# Mutations in a minibinder against a Patellogastropoda death domain-containing protein

The site on this death domain-containing protein from Patellogastropoda posed a mixed chemical problem: a helical surface rich in isoleucine, methionine and phenylalanine, bordered by charged side chains and loops. A binder had to cover the greasy part without stranding polar groups away from water. Both the complexes and the binding outcomes described here were computed, not measured.

Target sequence: MADQEDAPPPQKPKEVEVLSESSMTLLARFLGQENDIDIIMFAMLLNIPTAAIIRNIFDVNPNGFGQSSPSEKVSVSEKCVLMWKELTKEGKTRERIRELERALREMDKGDVADTVIERHQNKMELTPDVFAQ

Starting binder, 93 residues: DEILRLLRIILDLAKELARAGGKRISRRVIERLAVEAIELAAELVDDGDEDDEAFELIDAAIKFFGAIAPDDDEKLEKVIEAAAEVREKRRRR

Modelled complex:
């Protein structure tokens, strides 16, 4: 009996594959493990308010970013990227992708930007193998 | 207070970025930090904060971001002028 959803459910926008929580978490972890200064640059280039970045830093370690362990710095990266995902969730997909691309290219991460664009064009999530280089 | 704390943290972040990133650091990031630091410094000047740490942080912001700011940074020039007036006032005390 199909009584729970006899009428079609309201159409919800599909999550863009490269902007999914798993894709964004993977991107954040990759950038955070590569170079700890990239964490702060990325967050600022994504236009996250500086006060929010500082809050994320001190929520992870009250002694600040410089005193944070590598795993704590990766946590800051994850908090910032997922915050950007939430802040931009009502935006147009094209503009969200372009913002990601521009931020990555400004960080000299054009190879990562190319990967994100390719995956987006193919409607695929980011997976661990794309960062195995 | 909160303004002083934020300014200190922003200057520490800017110095860490400049040291670690060198010429790789995005100019847009440095300029954003500079604007935010200068705005906080201007707020300290407007509040008439007489704390020695406030003056040290204002001086540090001017020296650090003045070396990297565009020639015609109007906001930076206003902060420099305001800070000089406050220093004159304190010297007369």
């Amino acid at each position: 009996m199909a009584d729970q959803e006899d009428a079609p459910p309201p159409q919800k926008p599909k999550e863009v594959e490269v902007l999914s929580e798993s894709s964004m978490t993977l991107l954040a972890r990759f950038l955070g493990q590569e170079n700890d200064i990239d964490i702060i640059m990325f967050a600022m280039l994504l236009n996250i308010p500086t006060a929010a970045i500082i809050r994320n830093i001190f929520d992870v370690n009250p002694n600040g970013f410089g005193q944070s362990s590598p795993s704590e710095k990766v946590s800051v990266s994850e908090k910032c990227v997922l915050m950007w995902k939430e802040l931009t969730k009502e935006g147009k997909t094209r503009e969200r992708i372009r913002e990601l691309e521009r931020a990555l290219r400004e960080m000299d991460k054009g190879d990562v930007a190319d990967t994100v664009i390719e995956r987006h064009q193919n409607k695929m999530e980011l997976t661990p193998d794309v960062f195995a280089q | 207070d909160e303004i002083l704390r934020l300014l200190r943290i922003i200057l520490d972040l800017a110095k860490e970025l400049a040291r670690a990133g060198g010429k790789r650091i995005s100019r847009r990031v440095i300029e954003r930090l500079a604007v935010e630091a200068i705005e906080l410094a201007a707020e300290l000047v407007d509040d008439g904060d007489e704390d020695d740490e406030a003056f040290e942080l204002i001086d540090a912001a001017i020296k650090f971001f003045g070396a990297i700011a565009p020639d015609d940074d109007e906001k930076l020039e206003k902060v420099i002028e305001a800070a000089a007036e406050v220093r004159e006032k304190r010297r007369r005390r």

The binder met the target with helix 1, helix 2 and the loop between them. All mutations were in the binder, and each design was made from and compared with the running best, initially the starting binder.

Design 1. p.Leu7Val shortened a helix 1 residue that had no steady contact with the target. The result was a far poorer predicted binder. No reliable pose emerged, and contacts did not explain why; valine's weaker helix preference may have contributed.

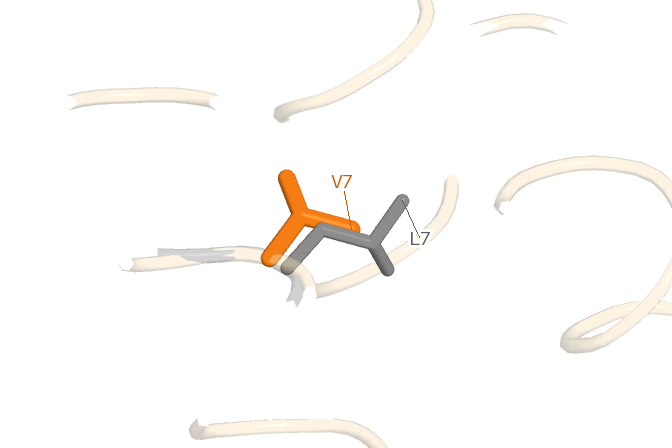
p.Leu7Val, with the old side chain gray and the new one orange; target residues, blue in the close-ups, are too distant to appear here. Each close-up shows one of several predicted models, with close polar atoms joined by dashes; the description keeps to bonds found in a majority of the models.

Design 2. p.Arg32Phe replaced a helix 2 arginine that lay against target Met44 and hydrogen-bonded to Thr50 and the backbone of Met44 and Ile48. The predicted loss was large, and the binder could not be placed with confidence. Phenylalanine offers no hydrogen-bond donor on its side chain, a likely cause.

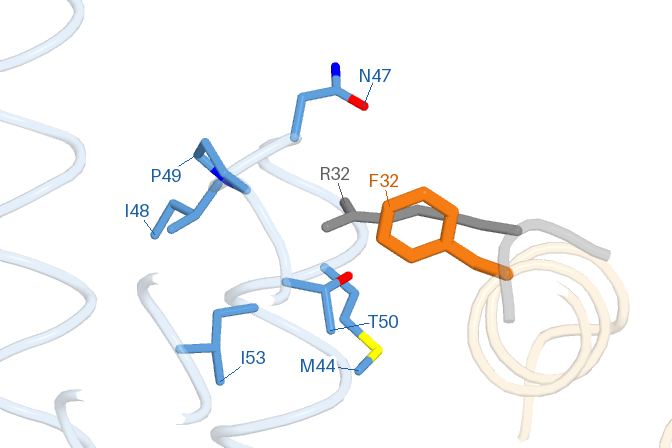
p.Arg32Phe beside target Met44, Ile48 and Thr50.

Design 3. p.Leu40Ala trimmed a helix 2 residue with no lasting target contact. It was predicted to be harmful, and the pose became uncertain. The leucine may have supported the binder's own fold.

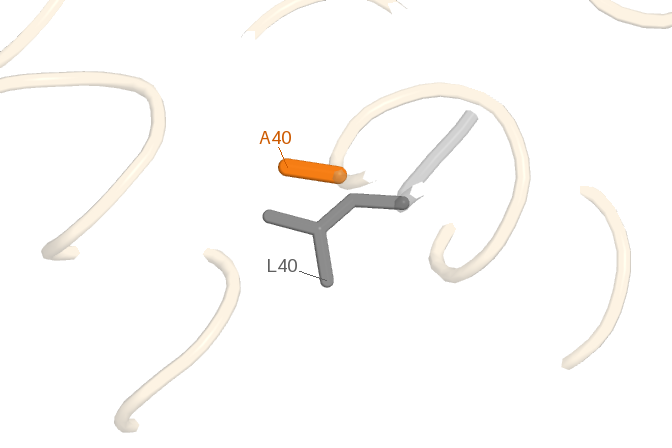
p.Leu40Ala, with no target residue near enough to draw.

Design 4. p.Ile9Glu put a charge in helix 1, where isoleucine had rested on target Ile54 and Phe58. This design was predicted to bind better and became the running best. Glu9 kept those contacts, while binder Leu6 gained packing on target Ala51, and binder Ser26 on target Glu106. Glutamate's methylenes could plausibly cover the hydrophobic patch while its carboxylate stayed in water.

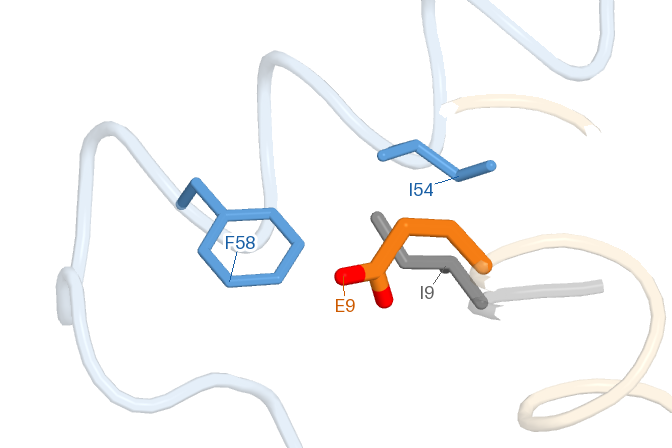
p.Ile9Glu beside target Ile54 and Phe58.

Design 5. p.Glu9Phe/p.Glu16Ser changed the glutamate on target Ile54 and Phe58 and another that only grazed target Phe65 and Gly66. The predicted effect was strongly negative. Phe9 added target Ile57 to its contacts, and Ser16 brushed target Ile37. The extra hydrophobic contact did not carry the pair, though neither mutation could be blamed alone.

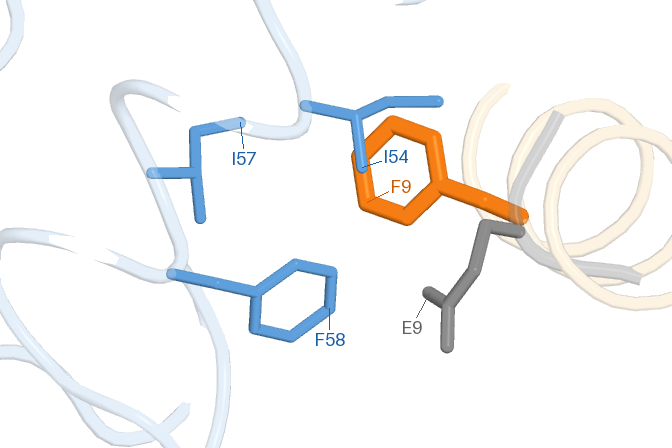
p.Glu9Phe beside target Ile54, Ile57 and Phe58.

Design 6. p.Leu17Ile altered the branching of a helix 1 side chain that touched target Ile37 and Ile40. It brought a predicted gain and was carried forward. Ile17 lay against target Ile37 and Met41, binder Arg5 gained a hydrogen bond to the target Pro62 backbone, and binder Glu9 reached target Gly64. The new shape may have seated the whole helix more favorably.

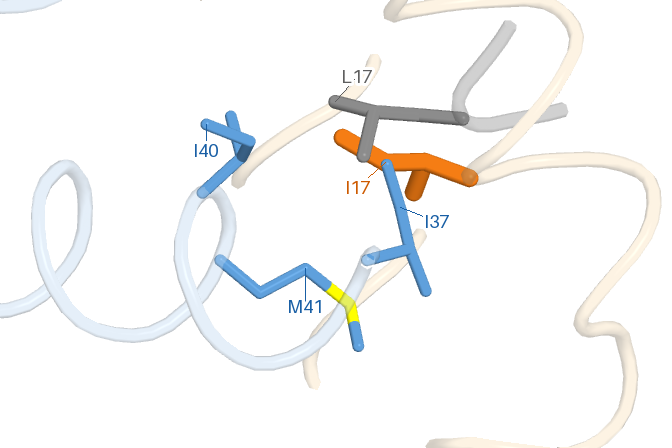
p.Leu17Ile beside target Ile37, Ile40 and Met41.

Design 7. p.Leu13Thr/p.Glu16Gln changed two helix 1 residues: the leucine sat among target Ile40, Ile57 and Phe65, and the glutamate now touched target Ile37. The pair was predicted to bind much worse. Thr13 retained only Ile40, and Gln16 skimmed Ile37 and Phe65. Binder Glu9 lost target Gly64, and binder Arg28 approached the like-charged target Arg102. Threonine probably underfilled the hydrophobic cluster, but its effect was not isolated.

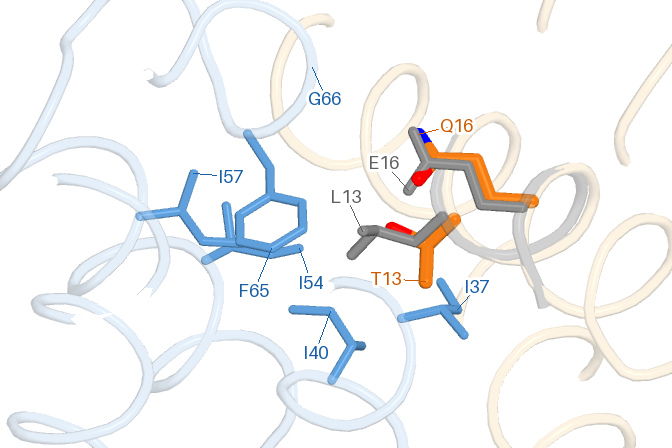
p.Leu13Thr/p.Glu16Gln beside target Ile37, Ile40, Ile57 and Phe65.

Design 8. p.Glu9Trp/p.Arg24Met replaced Glu9, which by now contacted target Ile54, Phe58 and Gly64 and hydrogen-bonded to the Phe65 backbone, and a loop arginine that just reached target Glu106. A large predicted loss followed. Trp9 added target Ile57 but lacked the hydrogen bond, and Met24 made no steady contact. Losing that bond may have mattered, although either mutation could have been responsible.

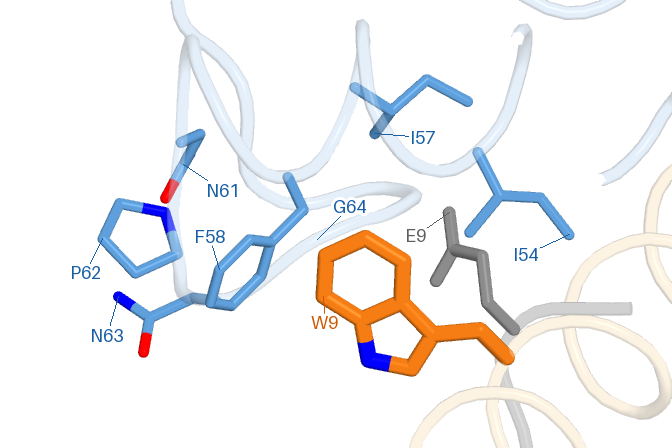
p.Glu9Trp beside target Ile54, Ile57, Phe58 and Gly64.

Design 9. p.Lys23Ile made a loop residue hydrophobic; the lysine had no regular target partner. This was a much poorer predicted binder. Ile23 found no partner either, while binder Ala20 gained target Ile37 and binder Arg5 lost its bond to target Pro62. A changed loop shape might have shifted helix 1, but the contacts gave no firm explanation.

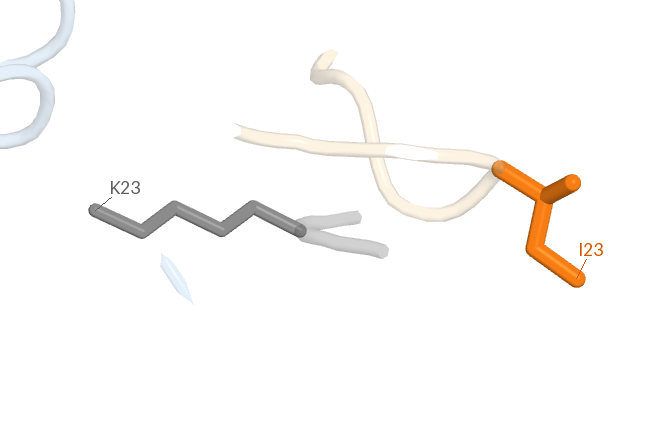
p.Lys23Ile, with the old binder laid onto the new pose and no target residue close enough to draw.

Design 10. p.Arg32Tyr/p.Glu36Tyr replaced the helix 2 residues that hydrogen-bonded to target Thr50, with Arg32 also bonding to the target Met44 and Ile48 backbone. The predicted effect was negative. Tyr32 stayed on Met44 and bonded to target Asn47, and Tyr36 lay across target Thr50, Ala51 and Ile54. Binder Leu6 and Arg28 gained contacts, while binder Ile10 lost Thr50. The new contacts apparently did not repay the original hydrogen bonds.

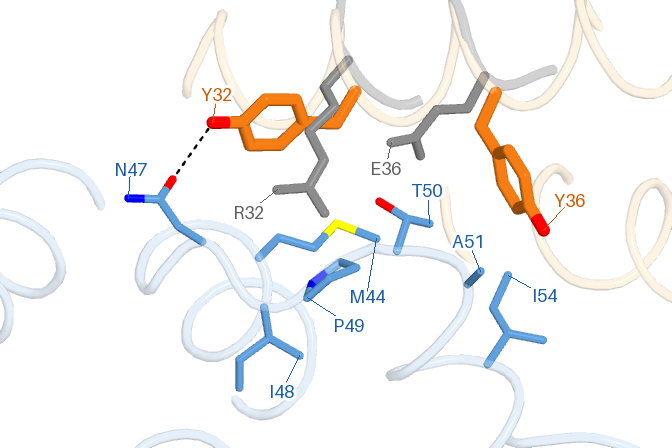
p.Arg32Tyr/p.Glu36Tyr beside target Met44, Asn47, Thr50, Ala51 and Ile54.

Design 11. p.Val29Arg replaced a small helix 2 side chain nestled against target Met44 and Leu45. It was predicted to be very harmful, and no dependable pose was found. A long, charged residue probably fitted poorly against this nonpolar surface.

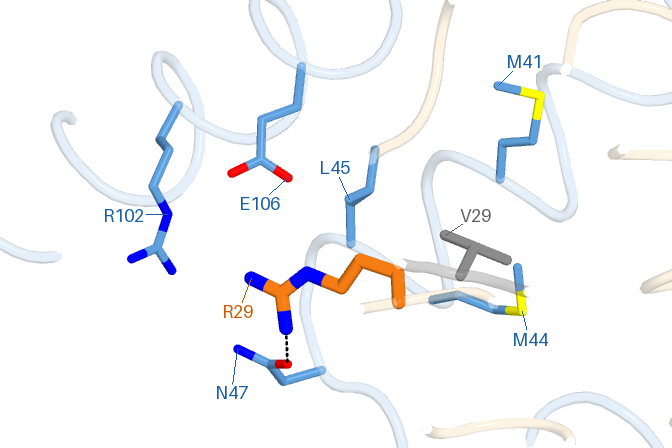
p.Val29Arg beside target Met41, Met44 and Leu45.

Design 12. p.Glu9Asp kept the charge but shortened the side chain that spanned target Ile54, Phe58 and Gly64 and bonded to the Phe65 backbone. This design was predicted to bind worse. Asp9 touched only Ile54. Binder Arg5 lost target Phe58 and Pro62, and binder Leu6 lost Ile54, though binder Ala20 gained target Ile37. Charge alone seemed insufficient without glutamate's reach.

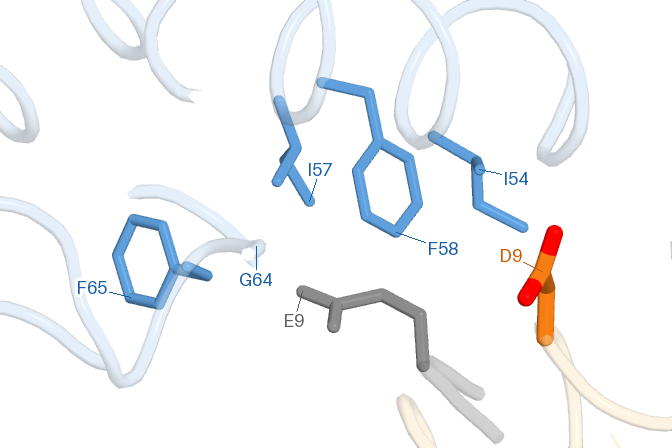
p.Glu9Asp beside target Ile54, Phe58, Gly64 and Phe65.

Design 13. p.Leu13Arg introduced a charge where leucine contacted target Ile40, Ile57 and Phe65. The predicted loss was large, with no trustworthy pose. Burying a guanidinium group in that cluster was probably costly, consistent with a preference for a nonpolar residue here.

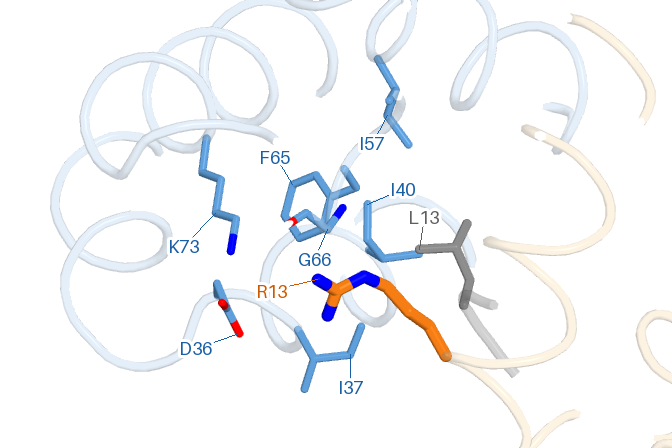
p.Leu13Arg, with the variant laid onto the earlier design's pose, near target Ile40, Ile57 and Phe65.

Design 14. p.Glu9Leu/p.Glu36Ser removed the glutamates that hydrogen-bonded to the target Phe65 backbone and to target Thr50, respectively. The design was a far poorer predicted binder and could not be positioned reliably. Leucine cannot make such a bond and serine may have been too short, but their effects could not be separated.

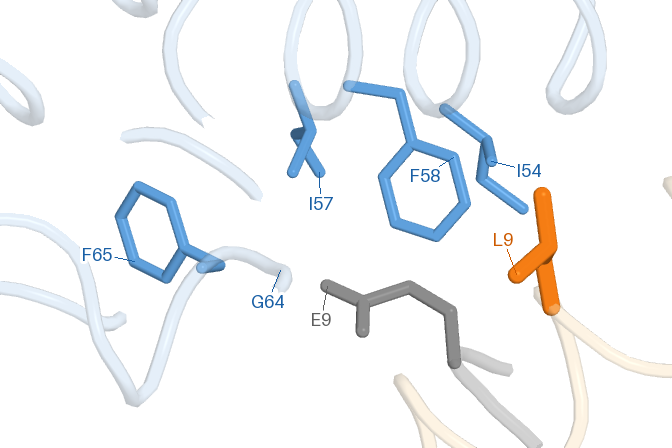
p.Glu9Leu beside target Ile54, Phe58, Gly64 and Phe65.

Design 15. p.Val29Leu/p.Leu33His changed two helix 2 residues that lay on target Met44, the valine also touching Leu45. The predicted effect was strongly negative, and the pose was unresolved. Extra bulk at position 29, polarity at position 33, or both may have disturbed the fit.

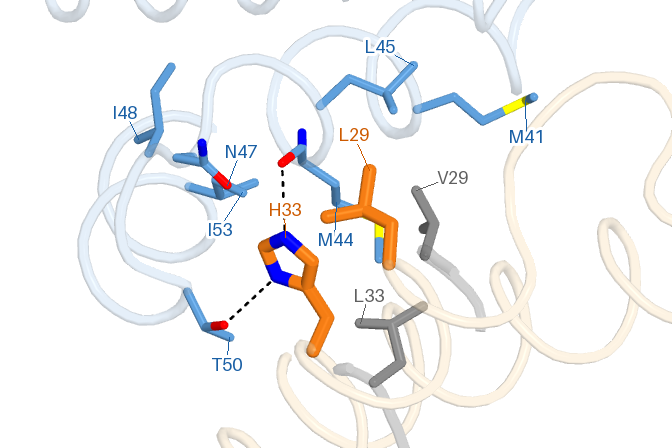
p.Val29Leu/p.Leu33His beside target Met41, Met44 and Leu45.

Design 16. p.Val35Arg/p.Val86Ala replaced valines in helices 2 and 4, neither in steady contact with the target. The pair was predicted to be helpful and became the running best. Neither new residue engaged the target, so contacts did not explain the gain. Both favor helices more than valine does and may have steadied the binder.

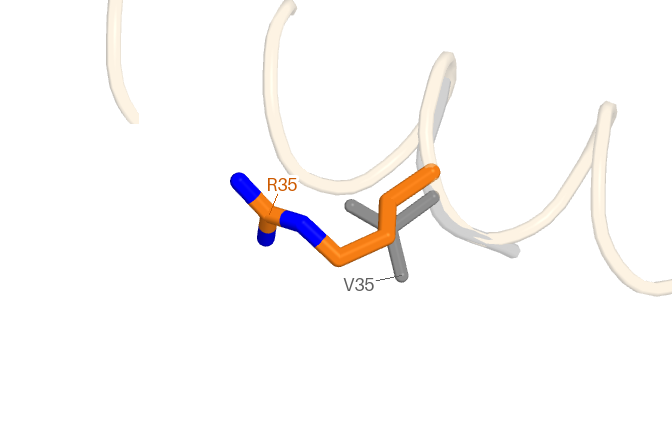
p.Val35Arg, with no target residue within drawing range.

Design 16 was the best overall, carrying p.Ile9Glu/p.Leu17Ile/p.Val35Arg/p.Val86Ala. It was predicted to bind far better than the starting binder, and its interface was modelled with confidence.

Final binder: DEILRLLREILDLAKEIARAGGKRISRRVIERLAREAIELAAELVDDGDEDDEAFELIDAAIKFFGAIAPDDDEKLEKVIEAAAEAREKRRRR

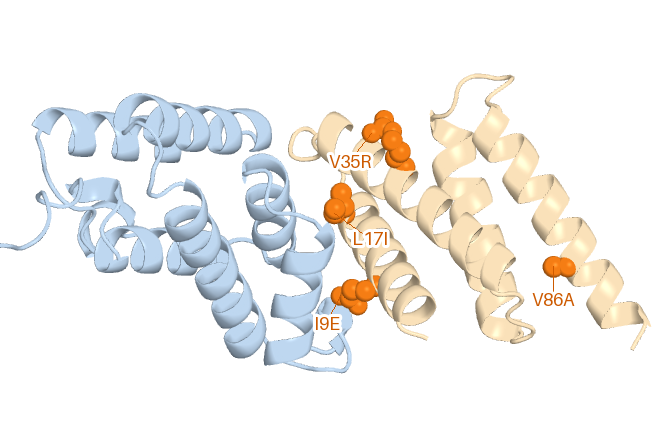
The whole final complex, with the target pale blue, the binder pale orange and the side chains that differ from the start as orange spheres.

The predictions favored a nonpolar center with polar residues at its edges. In the center, they favored binder Leu13 among target Ile40, Ile57 and Phe65, binder Ile17 on target Ile37 and Met41, and compact Val29 with Leu33 over target Met44. Binder Leu6 and Ile10 added cover on target Ile54.

At one edge, binder position 9 favored glutamate, long enough to lie on target Ile54 and Phe58 and bond to the Phe65 backbone, while binder Arg5 bonded to the target Pro62 backbone. Along helix 2, the predictions favored Arg32 donating hydrogen bonds to the target Met44 and Ile48 backbone and, together with binder Glu36, engaging target Thr50. Binder Ser26 and Arg28 held target Glu106 by a hydrogen bond and a salt bridge, though neither was varied.

The predictions argued against arginine at binder positions 13 and 29, a shorter acid at 9, and aromatic rings in place of the hydrogen-bonding residues, although most ring substitutions were tested in pairs. They also favored keeping binder Leu7, Lys23 and Leu40, which made no steady target contact yet could not be assumed free to change.